Engineer: The target is a CoA-binding domain-containing protein from Agaricales, possibly just one domain of it.

Target sequence: MTVTTSAMEKQEKFLASPFFAVVGVSNDESKWASKVLKWYKDRHLPVTPVHAREKEIQGMRTVRSISDLPNPSQTSISIITAPYVTLSILKQAKGLNVPAIWLQPGSEDELVIKYITENSLSDRVLYGGPCILKEGPRIVNQQLFEETYKHWAM

Starting binder: SKEKARIFKKLMKALVKSGDEKEQKKLAKKAMQKLKDLEDLDLLKLMEKEAHEMKKDGISGDYIYKLLKIAHDAYNKAREEAAEEAEKRGLPV

Co-folded model of the target and the binder:
């Protein structure tokens, strides 16, 4: 019996999502958010960059906000923004029933964490240090392996 | 690369020969020290090639999958360990 969802379980749920979005990304390829978007792109995961002004980032069409995503309740979101922006995004994501959220290191502060705990979001928000570039490859590689080779087990 | 493909082929042949899961995991761990810098998609291509060779040799699909999983798990573990070592030395993760 598990009342509290472990960090590994939250990471697995996040990466099993049918759709992804990255908030905080720009066309500056030196930034961490651009590396996160490229990570999704290189693995052919269905990802949408969110940017208020740019219409295209890394060859992908943007949306202006998470409310403009085609299927927000089926889209899990990577957030790489300053904490006060993160808080605004979390409020929107809660209202849209976004199923899983990954805060990259540096995207939260005490007010963000307080919001998460006070609004019952702890089970679907990854915060406190995990980086998708460090943790994600193992999980996605395992998912891709299973998808690619499950037919051999038949 | 051709050298990494040879290392992976040798590993898969050794896994087939072994038959003991504990030994298979040890063999895979050792081989993946040499293969951990492969990109994940490149390893999956090598796995597909070797899966077809094992099928030609009469090995059941269920066992092929088991052996590929042993190798893939070792690869993921080796990559995780390499990332942790790089972080300790202040290298990019």
């Amino acid at each position: 019996m598990t009342v509290t969802t472990s960090a590994m379980e939250k990471q697995e749920k996040f990466l099993a999502s049918p759709f992804f979005a990255v908030v905080g990304v720009s066309n500056d390829e030196s930034k961490w958010a651009s590396k996160v978007l490229k990570w999704y792109k290189d693995r052919h995961l269905p990802v949408t960059p969110v940017h208020a002004r740019e219409k295209e980032i890394q060859g992908m069409r943007t949306v202006r906000s998470i409310s403009d995503l085609p299927n927000p309740s089926q889209t899990s979101i990577s957030i790489i923004t300053a904490p006060y922006v993160t808080l605004s995004i979390l409020k929107q994501a809660k209202g849209l029933n976004v199923p899983a959220i990954w805060l990259q290191p540096g995207s939260e502060d005490e007010l963000v964490i307080k919001y998460i705990t006070e609004n019952s979001l702890s089970d679907r928000v990854l915060y406190g240090g995990p980086c998708i570039l460090k943790e994600g490859p193992r999980i996605v590689n395992q998912q891709l392996f299973e998808e690619t080779y499950k037919h051999w087990a038949m | 690369s051709k050298e990494k493909a040879r290392i992976f082929k040798k590993l898969m042949k050794a896994l087939v020969k072994s038959g003991d899961e504990k030994e298979q995991k040890k063999l895979a761990k050792k081989a993946m020290q040499k293969l951990k810098d492969l990109e994940d998609l490149d390893l999956l291509k090598l796995m597909e090639k070797e899966a077809h060779e094992m099928k030609k040799d009469g090995i059941s699909g269920d066992y092929i999958y088991k052996l590929l999983k042993i190798a893939h798990d070792a690869y993921n573990k080796a990559r995780e360990e390499a990332a942790e070592e790089a972080e300790k030395r202040g290298l990019p993760v």

Analyst: All structures and binding effects here are computed by a model rather than measured.

Engineer: The first mutant is G61V+K69M, in the binder's helix 4. Is binding better or not?

Analyst: The starting design has no reliable pose, so neither residue has a known partner. Predicted binding is worse, and the mutant can't be placed reliably either.

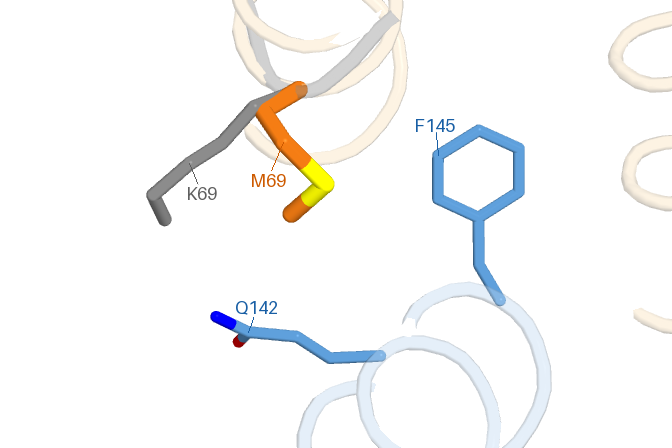
K69M near target Q142 and F145, with the old binder laid onto the new pose, the old side chain in gray, the new in orange and target residues in blue. In every panel, a dashed line is a polar contact in that particular model; the text goes by what most predictions agree on, which may be fewer bonds.

Engineer: Is I64L, in the same helix, a favourable change?

Analyst: I64 has no established contacts. The prediction is unfavourable. Leucine only moves a branch in the side chain, and without a settled pose there is no structural explanation.

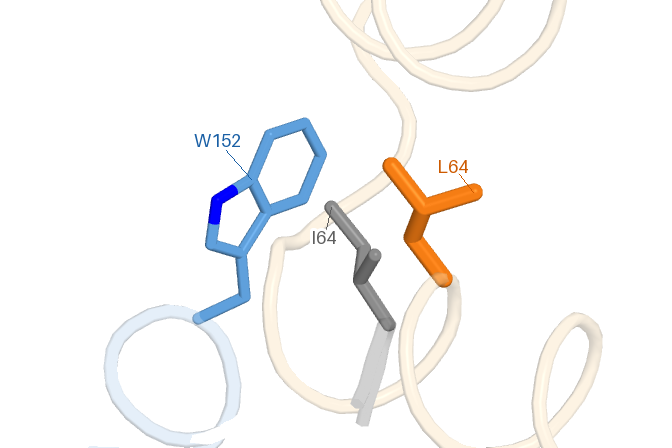
I64L with target W152.

Engineer: Does M47V+Y65I+N76A hold onto the target as well as the baseline?

Analyst: M47 is in helix 3 and the others in helix 4, all without known partners. It is predicted to hold less well. All three side chains shrink, but the pose stays uncertain and I can't single one out.

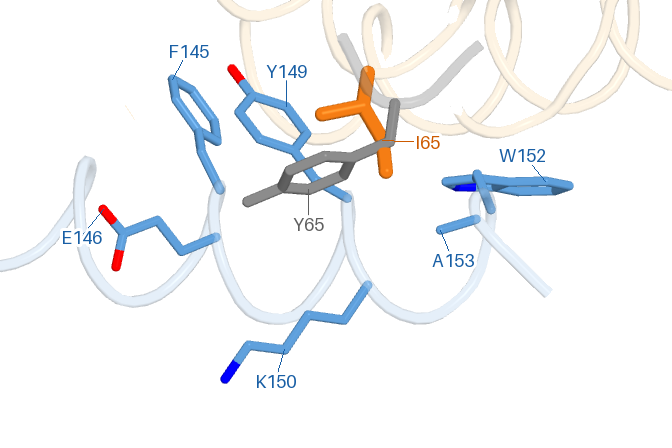
Y65I with target F145, E146, Y149, K150, W152 and A153.

Engineer: Is K55R+Y65D a gain or a loss?

Analyst: These sit in helices 3 and 4, again with no dependable contacts. Seemingly a loss in the model, and still no clear pose. The starting design remains the baseline.

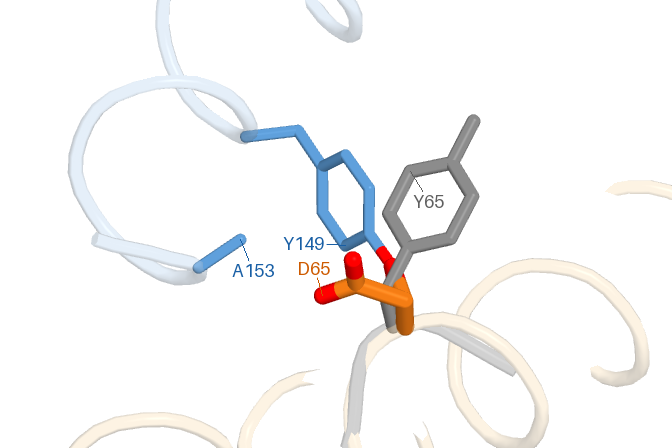
Y65D near target Y149 and A153, with the old binder laid onto the new pose.

Engineer: In which direction does D40F push binding?

Analyst: D40, in helix 3, has no assigned partner. Predicted binding goes upward, and a credible pose appears, with F40 against N141 and L144 on a target helix. An aromatic ring probably suits that leucine better than a carboxylate, which is costly to bury. This becomes the baseline.

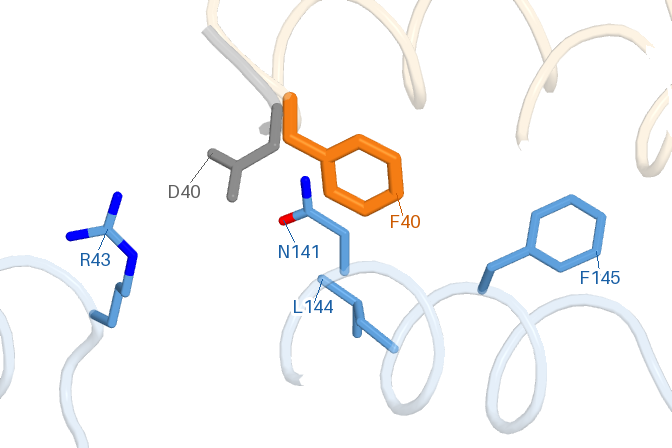
D40F with target R43, N141, L144 and F145.

Engineer: If I introduce F40I+N76L, what happens?

Analyst: F40 rests on target N141 and L144, while N76 lies against target R138 and hydrogen-bonds to target N141. Predicted binding decreases sharply, and the pose becomes unreliable. Isoleucine lacks the broad ring and leucine can't hydrogen-bond through its side chain, so either could be responsible.

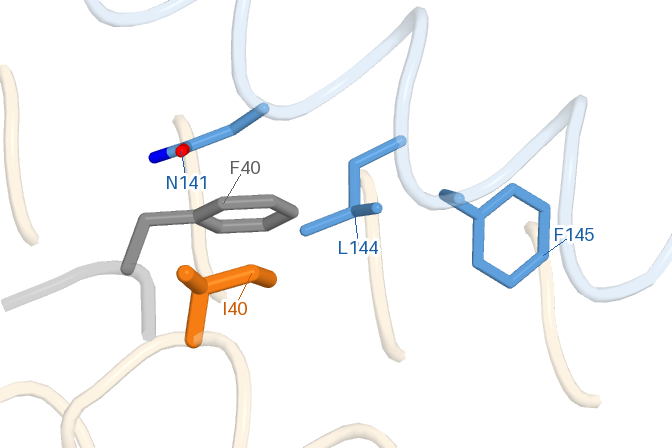
F40I with target N141, L144 and F145.

Engineer: Is binding better after L44M+I64K+E80Q?

Analyst: L44, in helix 3, touches target L144. In helix 4, I64 meets target W152 and E80 forms a salt bridge with target R138. It is predicted to be worse, with no trustworthy pose. Losing the bridge or putting a charge beside tryptophan might hurt, but this mutant can't separate the changes.

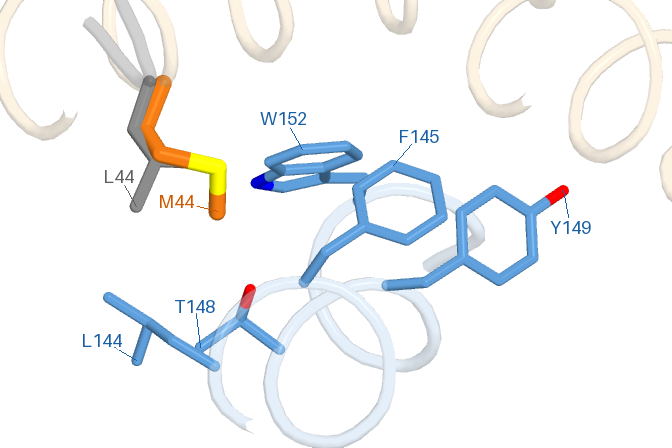
L44M with target L144, F145, T148, Y149 and W152.

Engineer: Is E80V alone favourable?

Analyst: E80 both leans on target R138 and pairs with its charge. The change is predicted to be unfavourable, and the pose is again uncertain. Valine is short and neutral, so the missing salt bridge is the likely cause.

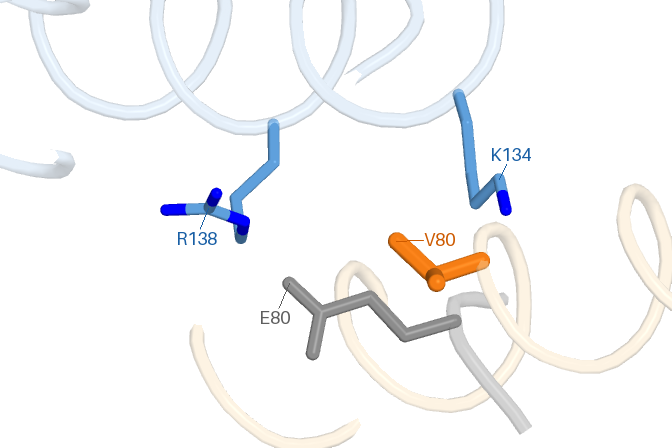
E80V with target K134 and R138.

Engineer: Does K55Q+I64F+L68R hold on as well as before?

Analyst: K55 and I64 both contact target W152, and L68, in helix 4, sits against target F145 and Y149. The model has it holding far less well, with no settled pose. Arginine may be hard to bury there, or phenylalanine may crowd the tryptophan, but no change is isolated.

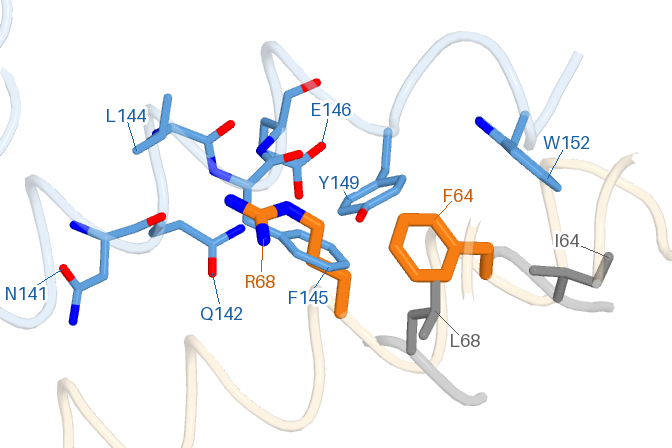
L68R and I64F with target N141, Q142, L144, F145, E146, Y149 and W152, the mutant laid onto the earlier design's pose.

Engineer: Is I64K by itself a gain or a loss?

Analyst: I64 lies against target W152. It is a predicted loss. K64 only grazes target Y149, and the interface shifts. Binder M47 and E48 trade target Y149 for W152, binder L44 picks up target F145, and binder D62 loses a backbone hydrogen bond to target W152. Since leucine also fared worse here, isoleucine's shape may matter as well as its hydrophobicity.

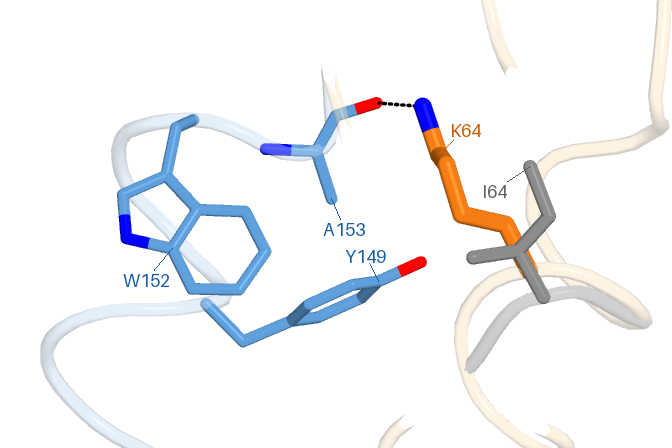
I64K with target Y149, W152 and A153.

Engineer: Which way does A51G push binding?

Analyst: A51, in helix 3, touches target W152. Predicted binding goes steeply downward, and the pose can't be trusted. Glycine removes the methyl group against the ring and tends to loosen helices, and both effects may contribute.

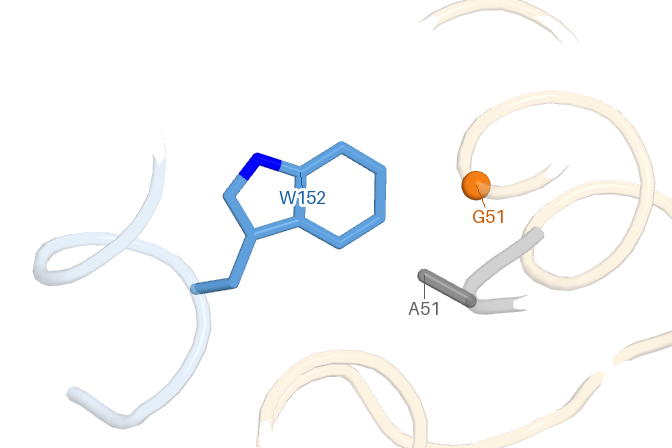
A51G with target W152.

Engineer: Suppose I introduce I64V+D73Y+E84L, all in helix 4. What happens?

Analyst: I64 contacts target W152, D73 just brushes target Q142, and E84 rests on target K134. Predicted binding decreases, with no dependable pose. The mutant trims isoleucine and removes two acids, and I can't apportion the loss.

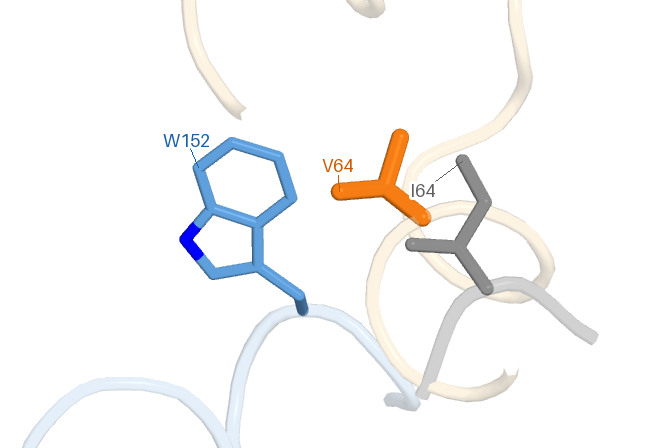
I64V with target W152.

Engineer: Is binding better with D37G+R79Q, or not?

Analyst: D37 is in a loop and R79 in helix 4, and neither keeps steady contact with the target. Better, the model predicts. The new residues make no lasting contact either, so the interface doesn't explain it. Both join D40F in the baseline.

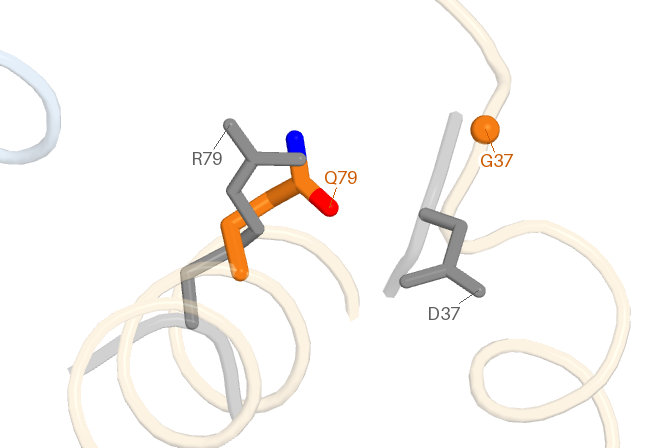
R79Q and D37G, with no target residue close enough to be drawn.

Engineer: Is E80G favourable?

Analyst: E80 still forms its salt bridge with target R138. The prediction is unfavourable. G80 has no stable contact, and as with valine, the lost charge pair is the likely reason.

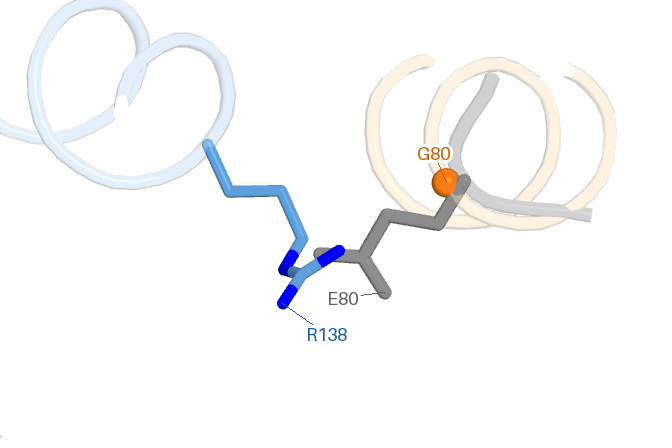
E80G with target R138.

Engineer: Does K77D hold onto the target as well as the baseline?

Analyst: K77, in helix 4, has no consistent partner. It is predicted to hold even better. D77 forms a salt bridge with target R138, so reversing the charge probably turns a possible repulsion into attraction. It is carried forward.

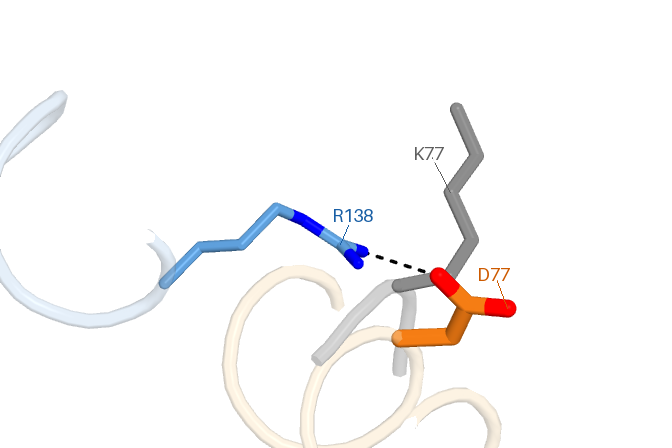
K77D with target R138.

Engineer: Is M47Y+E48F+K69F a gain or a loss?

Analyst: In helix 3, M47 touches target F145 and Y149, and E48 has a backbone hydrogen bond with target Y149. In helix 4, K69 lies on target F145. Seemingly a gain in the model, so all three are kept.

Y47 and F69 contact target F145, while F48 spans target F145, T148, Y149 and W152. Binder L44 leaves target L144 and Y149 for T148, binder G61 gains a backbone hydrogen bond to target Y149, and binder Y65 meets target E146. Rings plausibly cover this aromatic surface better, though no one change can take the credit.

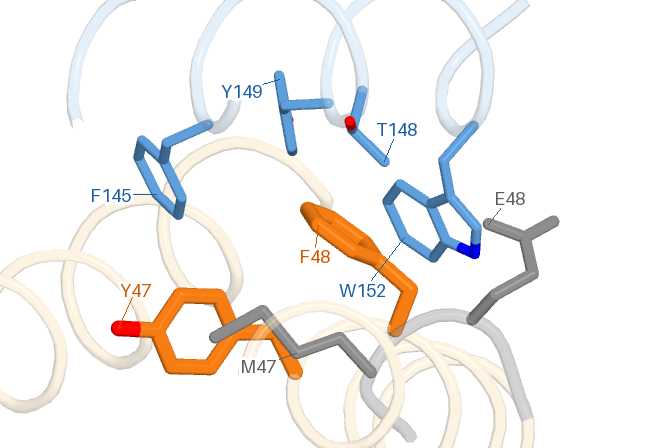
E48F and M47Y with target F145, T148, Y149 and W152.

Engineer: Which design is best overall?

Analyst: That last mutant, carrying D37G+D40F+M47Y+E48F+K69F+K77D+R79Q. It is predicted to bind far better than the start, with a well-defined interface.

Final binder: SKEKARIFKKLMKALVKSGDEKEQKKLAKKAMQKLKGLEFLDLLKLYFKEAHEMKKDGISGDYIYKLLFIAHDAYNDAQEEAAEEAEKRGLPV

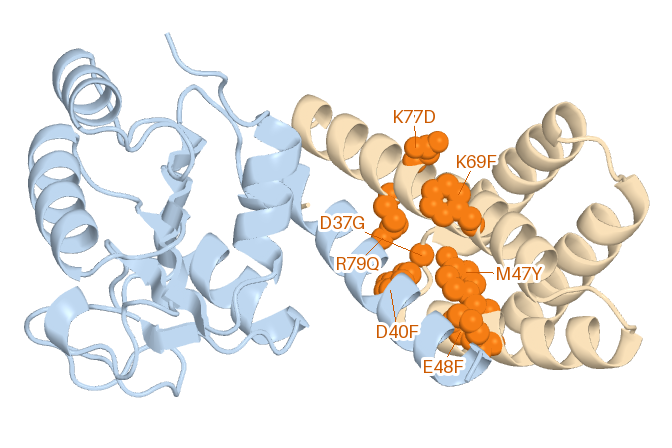
The whole final complex, with the target in pale blue, the binder in pale orange and side chains that differ from the start as orange spheres.

Engineer: So what does this target want from a binder?

Analyst: The predictions favor hydrophobic cover for its helical stretch from N141 to W152, supplied by binder helices 3 and 4. Binder F40 covers target N141 and L144. Binder L44, Y47, F48, Y65, L68 and F69 surround target F145, with F48 and Y65 also reaching target Y149. Target W152 meets binder F48, A51, K55 and I64, where the model favors keeping the alanine and isoleucine.

The polar contacts call for matching partners. Binder D73, D77 and E80 form salt bridges with target R138, and binder N76, H72 and Y65 hydrogen-bond to target N141, Q142 and E146 respectively.

On the binder, the predictions argue against aspartate at 40, glycine at 51, lysine at 64 or 77, and losing the acid at 80. Replacing F40 and N76 together, or putting arginine at 68, also looks risky, though that evidence comes only from combined changes.